# Side-chain substitutions in a minibinder for peptide deformylase

The target is bacterial peptide deformylase.

Target sequence: MLRRPAEPVVAFDHTLETLAQDLVDSLYAHKGAIGLAAPQIGVSLRVMVIDMTANTTRDRPRVLVNPVIVAQSRQKSVREGCLSFPDYLANVRRCLRVHFVARDPFGNVVEDHVEGLEAVCVQHELDHLDGVLMIDRVNSLNSDWIRRTNS

Starting minibinder: LKELAREINYLWGELVRHVRIGHNMRQAPDYSPDGEDYQRVKRIKDAVDREHVRLQRLYVRLFAALQ

The predicted pose of the binder on its target:
């Protein structure tokens, strides 16, 4: 299930609006998370949520529908966590600049250039939509797959 | 209804393709935001966007009518 690519959204209707709200609610239910993809809550659709304020003010949720990265640059090794692997962190190669296009849940086009942690989050959540798990991005399990201490 | 969904997905792909073309134009050393080639790509992107939205609204109406 999680390794299958999620399906594109075709109908922008009340069911999509409900999914968008469910994603936001689920994001805010997971302490420390700043992004979530629909497959992680059992829905195989290309929808994700990011809120860079999720662990502070919770006032800037972005629900992205059918997102696509059109360009990326500034690749670095970054340390990431994932709700699918609660006891682990991974060192993963990510781009720190991302240009993407998507729609919001109301059907408006969203085109943006994001940097830093937000760029990493977009790539991380898009991997979930593509059926790519965080462990799939690890080069060396010995050095880049890290068990959390004080779990 | 399947044919409409297929056309909707095709237009999304075309919108993305034109966003990517515009990005690549911005990387050229002779890029001008007022240049005719860039403005043409932008106009096509906007027209594809409008048609994609129109078809999505149609799809929702037809899907609701079949309920």
């Amino acid at each position: 299930m999680l390794r299958r690519p999620a399906e594109p959204v075709v109908a922008f209707d009340h069911t999509l609006e409900t999914l968008a709200q469910d994603l936001v609610d689920s994001l805010y239910a997971h302490k420390g998370a700043i992004g979530l993809a629909a497959p992680q809550i059992g829905v195989s659709l290309r929808v994700m949520v990011i809120d860079m304020t999720a662990n502070t003010t919770r006032d800037r949720p972005r629900v992205l529908v059918n997102p696509v990265i059109v360009a990326q640059s500034r690749q670095k090794s970054v340390r990431e966590g994932c709700l699918s692997f609660p006891d682990y962190l991974a060192n993963v190669r990510r781009c720190l600049r991302v240009h993407f296009v998507a729609r919001d849940p109301f059907g408006n086009v969203v085109e943006d250039h994001v940097e830093g942690l937000e760029a990493v989050c977009v790539q991380h959540e898009l991997d979930h939509l593509d059926g790519v798990l965080m462990i799939d991005r690890v080069n060396s399990l010995n050095s880049d797959w890290i068990r959390r201490t004080n779990s | 209804l399947k044919e409409l969904a297929r056309e909707i997905n095709y237009l999304w792909g075309e919108l993305v393709r034109h966003v990517r073309i515009g990005h690549n134009m911005r990387q050229a050393p002779d890029y001008s935001p007022d240049g005719e080639d860039y403005q043409r790509v932008k106009r096509i992107k906007d027209a594809v966007d409008r048609e994609h939205v129109r078809l999505q609204r149609l799809y929702v109406r037809l899907f609701a009518a079949l309920q």

Every structure here is a prediction, and every verdict on binding comes from scoring the predicted interface rather than from an experiment.

## Candidate 1: Ile8Leu/Arg20Gly/Tyr59Ile

On the binder's first helix, Ile8 rests against target Val10, while Arg20 lies on target Val70 and hydrogen-bonds to the backbone of Ile69. On the second helix, Tyr59 covers Val10 and Ala11 in a target loop. The candidate substitutes all three.

By the score it is far inferior to the starting design, and the prediction finds no reliable placement on the target. Glycine removes the arginine side chain and tends to destabilize helices, while the other substitutions reshape the packing around target Val10. Any of these could be responsible.

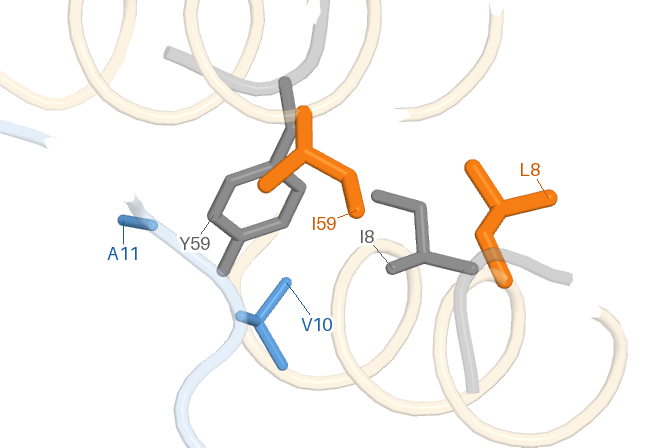
Binder substitutions Tyr59Ile and Ile8Leu are overlaid on the earlier pose near target Val10 and Ala11, with old side chains gray, new ones orange and target residues blue. Dashes in these pictures mark polar contacts in a single prediction; the text counts only contacts that most of the models share.

## Candidate 2: Arg20Ile

Here only binder Arg20 changes, the residue that meets a target strand at Ile69 and Val70.

The result is far inferior by the score, with no dependable bound pose. Isoleucine might seem a natural partner for a valine, but it is short and its side chain cannot donate a hydrogen bond. Arginine probably suits this strand because it combines a hydrocarbon stem for packing with a polar tip that can reach a backbone carbonyl.

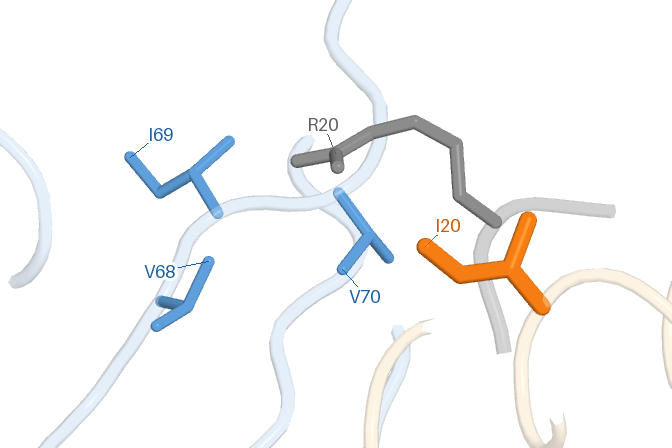
Binder Arg20Ile is shown beside target Val68, Ile69 and Val70.

## Candidate 3: Ile8Ser/Val16Ile/Arg20Met

All three substitutions fall on the first helix. Binder Ile8 touches target Val10, Val16 sits against target Val68 and Val101, and Arg20 engages target Ile69 and Val70.

The score puts this candidate well below the starting design, and its position on the target is uncertain. Methionine keeps much of arginine's reach without its hydrogen-bond donors, serine gives up hydrophobic surface, and isoleucine adds bulk between two target valines. Their effects cannot be separated.

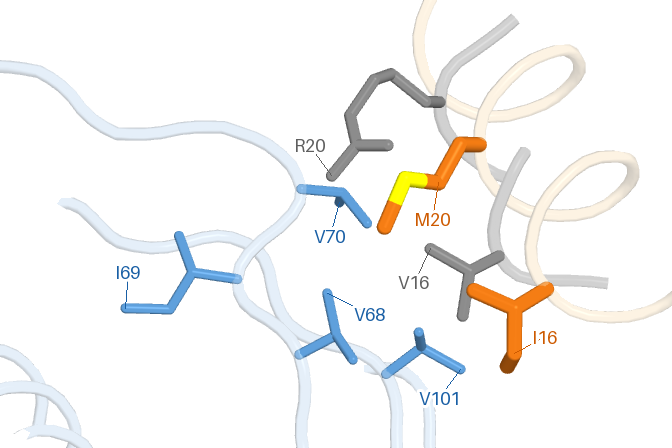
Binder Arg20Met and Val16Ile are overlaid on the earlier pose with target Val68, Ile69, Val70 and Val101.

## Candidate 4: Val16Ile/Asp49Ile/Gln56Met

Binder Val16 contacts target Val68 and Val101. On the second helix, Asp49 forms a salt bridge with target Arg103, and Gln56 leans on target Phe12.

This combination is far inferior by the score and yields no trustworthy complex. Isoleucine cannot pair with the charge of target Arg103, which is one plausible cause. Crowding at binder position 16 or the loss of a polar group at 56 could also contribute.

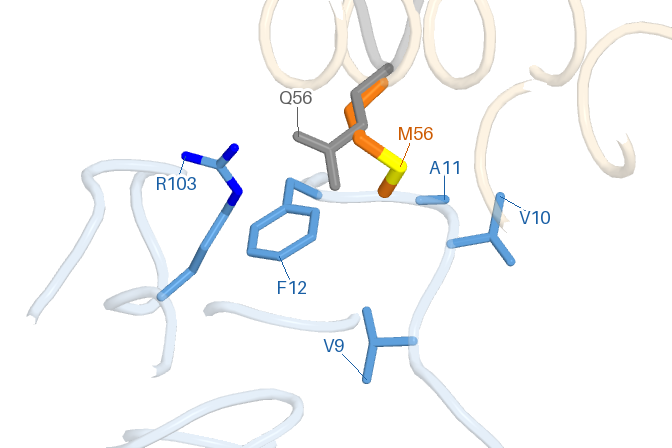
Binder Gln56Met is overlaid on the earlier pose near target Val9, Val10, Ala11, Phe12 and Arg103.

## Candidate 5: Tyr59Gly

The ring of binder Tyr59, which lies across target Val10 and Ala11, is removed altogether.

A large drop follows: the candidate is inferior by the score and has no well-defined pose. Position 59 clearly matters to the prediction. The cause may be lost packing, the extra flexibility that glycine brings to a helix, or both.

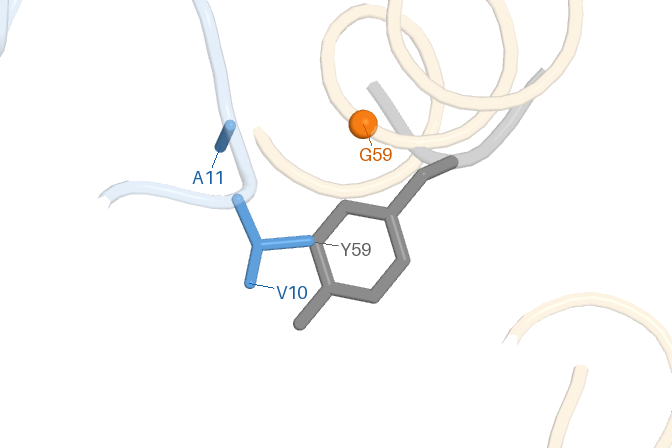
Binder Tyr59Gly is overlaid on the earlier pose beside target Val10 and Ala11.

## Candidate 6: Tyr59Val

Binder Tyr59 now gives way to a small hydrophobic residue facing target Val10 and Ala11.

Valine, too, is far inferior by the score, and the binder cannot be placed with confidence. Simply having a nonpolar side chain here is not enough. The target loop seems to need the reach and broad face of tyrosine, although valine's modest helix propensity may add to the cost.

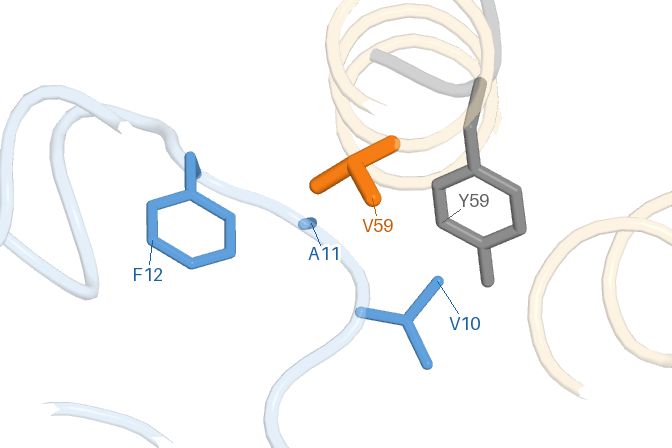
Binder Tyr59Val is overlaid on the earlier pose near target Val10, Ala11 and Phe12.

## Candidate 7: Ile8Val

Binder Ile8 packs against target Val10. Valine keeps the same branching and is shorter by one carbon.

Measured against the starting design by the score, the candidate is inferior by a wide margin, with no convincing docked arrangement. The missing carbon may be needed to reach target Val10 or to support the binder's own helix packing. A chemically conservative substitution can have a large predicted effect.

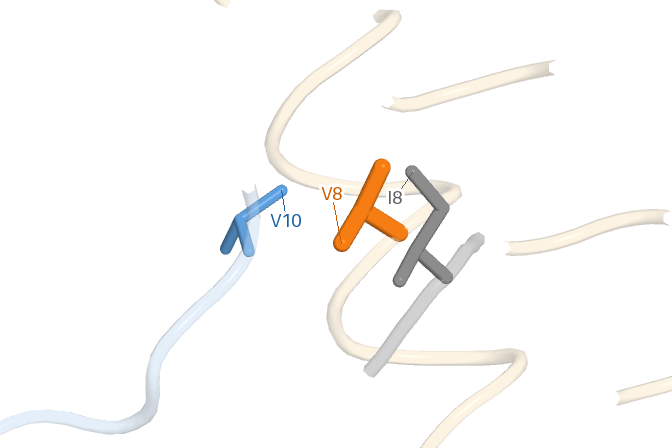
Binder Ile8Val is overlaid on the earlier pose next to target Val10.

## Candidate 8: Val16Ile/Asp49Val/Gln56Arg

These substitutions affect binder Val16 against target Val68 and Val101, the salt bridge from Asp49 to target Arg103, and Gln56 beside target Phe12.

The candidate is far inferior by the score, and no reliable pose emerges. Removing an acid and adding an arginine could make the second helix less welcoming to the positive target Arg103. Val16Ile has now appeared in three poorly scoring candidates, but always in company, so its own effect is unknown. The starting design remains the best design so far.

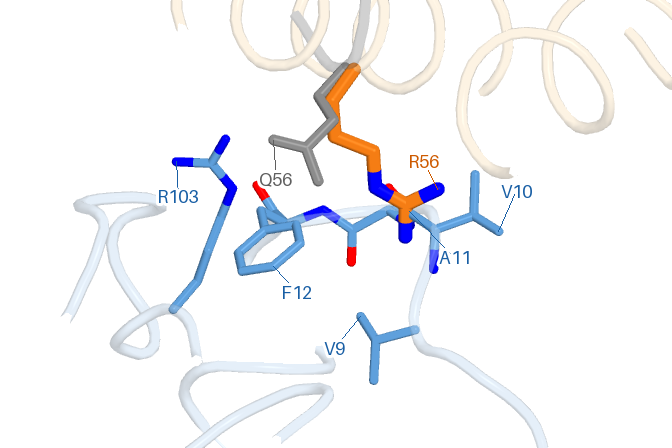
Binder Gln56Arg is overlaid on the earlier pose near target Val9, Val10, Ala11, Phe12 and Arg103.

## Candidate 9: Leu15Tyr

Binder Leu15, on the first helix, only grazes Val101, Arg103 and Val109 on the target's strands. The substitution puts a longer, aromatic side chain there.

By the score this candidate is far superior. Tyr15 packs against target Val101 and Val109, while binder Val19 loses its contact with target Glu111. The ring probably fills space that leucine leaves open, covering hydrophobic surface that more than makes up for the lost contact. Leu15Tyr is carried forward in the best design so far.

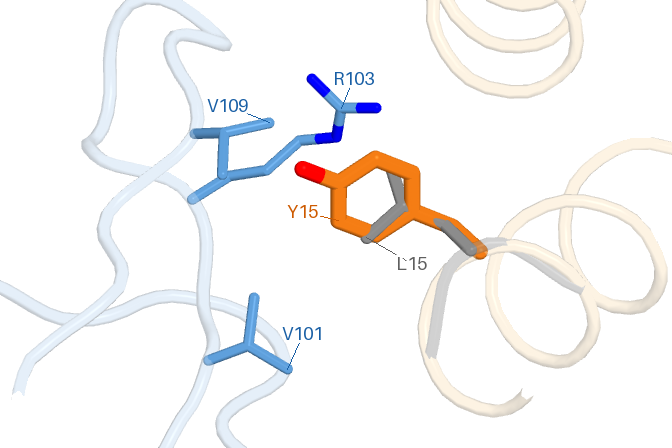
Binder Leu15Tyr is shown with target Val101, Arg103 and Val109.

## Candidate 10: Ala5Glu/Tyr15Leu/Phe63Lys

Binder Ala5 touches target Val10, Tyr15 lies on target Val101 and Val109, and Phe63, near the end of the second helix, has no consistent target contact.

The score is about level with that of the best design so far, and the substitutions are not kept. Glu5 still touches target Val10, Leu15 returns to its glancing contacts, and Lys63 brushes target Ala11 and Asp13. Binder Val19 regains target Glu111, and Arg20 adds a hydrogen bond to the backbone of target Val70.

Undoing Leu15Tyr should be costly, so something appears to compensate. A lysine near the acidic target Asp13 is a possibility, though its contact here is faint.

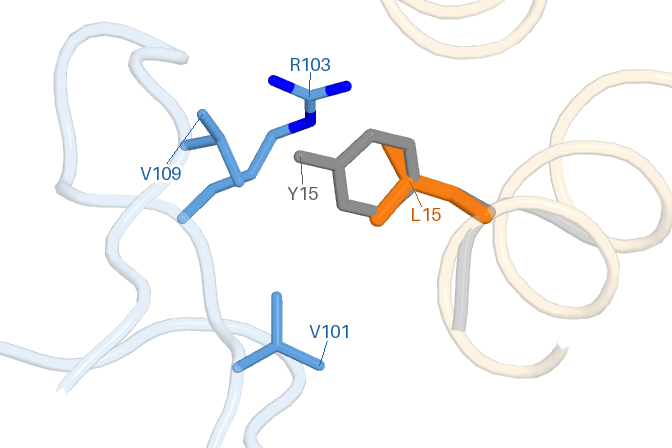
Binder Tyr15Leu is shown with target Val101, Arg103 and Val109.

## Candidate 11: Ala5Glu

This candidate isolates the substitution of binder Ala5, which sits against target Val10 near the start of the first helix.

The score is essentially unchanged, and alanine stays. Glu5 keeps the same contact, presumably using the base of its side chain while the charge points toward solvent. This makes Ala5Glu a less likely source of the compensation in candidate 10.

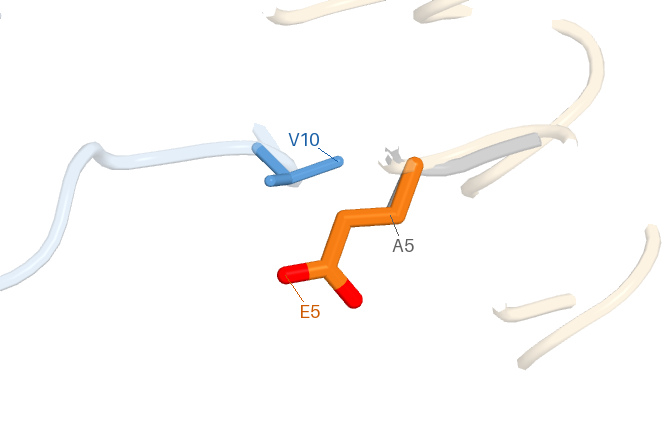
Binder Ala5Glu is shown next to target Val10.

## Candidate 12: Gln56Asp

In the best design so far, binder Gln56 both packs against target Phe12 and hydrogen-bonds to its backbone. Aspartate is one carbon shorter and negatively charged.

It proves far inferior by the score, leaving the binder without a credible pose. The shorter side chain probably cannot reach the target backbone while also lying against Phe12. Aspartate is also less favorable than glutamine within a helix.

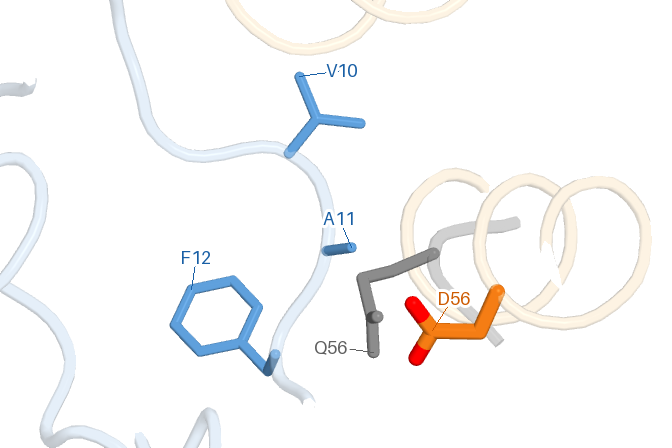
Binder Gln56Asp is shown near target Val10, Ala11 and Phe12.

## Candidate 13: Tyr59His

Binder Tyr59, spanning target Val10 and Ala11, is exchanged for a smaller, more polar aromatic residue.

The score marks this candidate as greatly inferior to the best design so far. His59 still meets target Val10 but no longer covers Ala11. Taken with glycine and valine, this suggests that the position needs a ring large enough to cover both target residues.

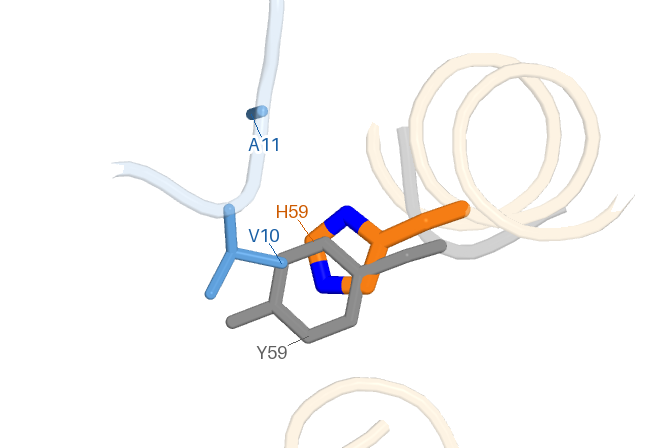
Binder Tyr59His is shown with target Val10 and Ala11.

## Candidate 14: Asn9His/Trp12Phe/Tyr59Phe

Binder Asn9 touches target Pro8, and Tyr59 covers target Val10 and Ala11. Binder Trp12 packs against target Asn66, Val101, Ala102 and Arg103, and hydrogen-bonds to the Asn66 backbone.

Together the substitutions are far inferior by the score, and the complex is not reliably predicted. Phenylalanine lacks both the size and the ring NH of tryptophan, making position 12 a reasonable suspect. With three changes at once, however, we cannot tell whether His9 or Phe59 would be tolerated alone.

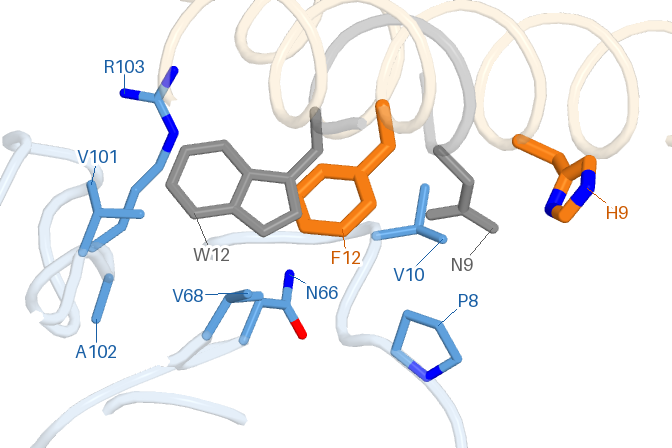
Binder Trp12Phe and Asn9His are overlaid on the earlier pose with target Pro8, Val10, Asn66, Val68, Val101, Ala102 and Arg103.

## Candidate 15: Trp12Ile/Val19Arg/Arg20Leu

Binder Trp12 lies between target Asn66 and the strand bearing Val101 to Arg103. Binder Val19 and Arg20 both contact target Val70, and Arg20 also bonds to the Ile69 backbone.

Far inferior by the score, this candidate has no dependable placement on the target. It removes the side chains that likely supply two hydrogen bonds to the target backbone, and it puts a long, charged residue against a valine. Each is a plausible cost, and none is isolated.

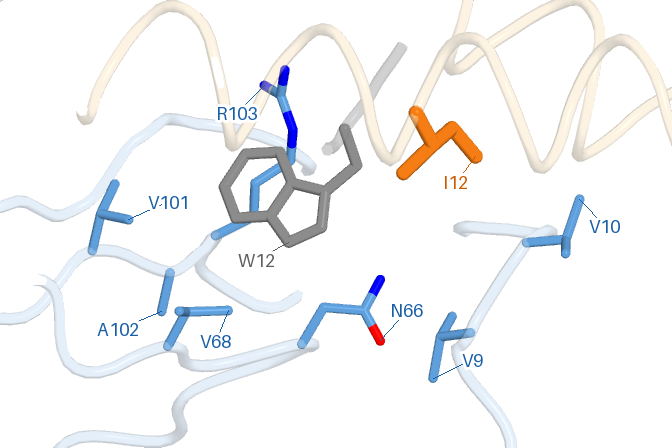
Binder Trp12Ile is overlaid on the earlier pose with target Val9, Val10, Asn66, Val68, Val101, Ala102 and Arg103.

## Candidate 16: Gln56Glu

Binder Gln56, which packs on target Phe12 and bonds to its backbone, becomes an acid of the same length.

This candidate is superior by the score. Glu56 retains both interactions and also packs against target Ala11. A carboxylate is a good acceptor for a backbone NH, which may explain the gain. Aspartate has the same charge and fares much worse, so length appears to be essential. Gln56Glu joins Leu15Tyr in the best design so far.

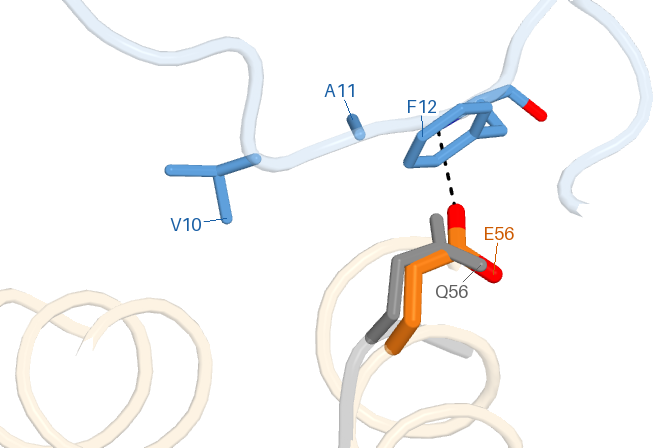
Binder Gln56Glu is shown with target Val10, Ala11 and Phe12.

## Candidate 17: Lys42Arg/Lys45Arg/Phe63Lys

All three positions are on the binder's second helix. Lys42 and Phe63 make no consistent contact with the target, and Lys45 only skims target Glu111.

By the score, the candidate is superior to the best design so far, and all three substitutions are kept. Arg42 still has no steady partner and Arg45 remains marginal, but Lys63 forms a salt bridge with target Asp13. That charge pair is the most visible explanation and fits the hint from candidate 10. Phe63Lys is never tested alone, though, so the arginines may share the credit.

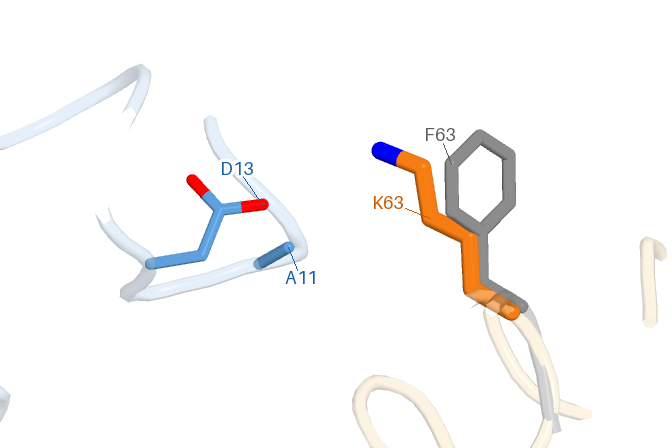
Binder Phe63Lys is shown with target Ala11 and Asp13.

## The best design and what the target favors

Candidate 17 is the best design overall, carrying Leu15Tyr/Lys42Arg/Lys45Arg/Gln56Glu/Phe63Lys. It is far superior to the starting design by the score, and its interface is predicted with confidence.

Final sequence: LKELAREINYLWGEYVRHVRIGHNMRQAPDYSPDGEDYQRVRRIRDAVDREHVRLERLYVRLKAALQ

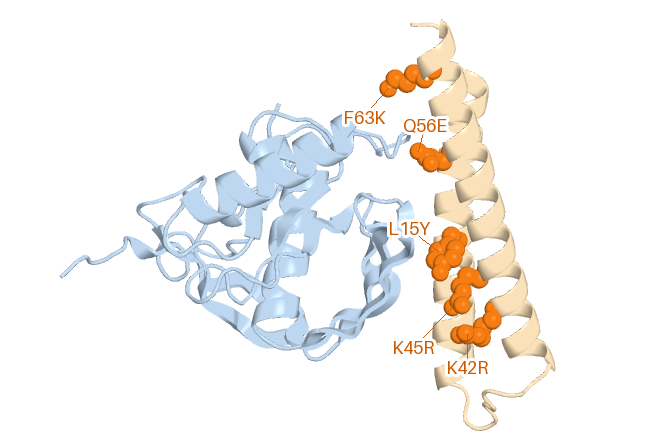
The final complex is shown with the target pale blue, the binder pale orange and the side chains that differ from the start as orange spheres.

On the target's strands, the predictions favor hydrophobic packing combined with well-placed hydrogen bonds. Tyrosine at binder position 15 gives a large gain and rests on target Val109 in the final model. Arg20 supplies reach and a bond to the target Ile69 backbone. Trp12 spans target Asn66 and Val101 to Arg103, while Val16 and Val19 meet target Val68 and Val70, though these three binder residues are never changed singly.

Along the target loop from Pro8 to Asp13, the predictions favor close matching of size. Binder Ile8 and Tyr59 cover target Val10, and glutamate at 56 has the length and polarity to engage the Phe12 backbone. Binder position 5 accepts either alanine or glutamate.

Polar pairs complete the modelled interface: binder Asp49 and His52 with target Arg103, binder His23 with target His99, and binder Lys63 with target Asp13. Their individual contributions are untested.

The predictions argue against smaller side chains at binder positions 8, 56 and 59, and against a purely hydrophobic one at 20. More tentatively, they discourage replacing Trp12 or removing the acid at 49. Every gain in predicted binding comes from keeping the main contacts while strengthening a partial one or reaching a nearby target residue.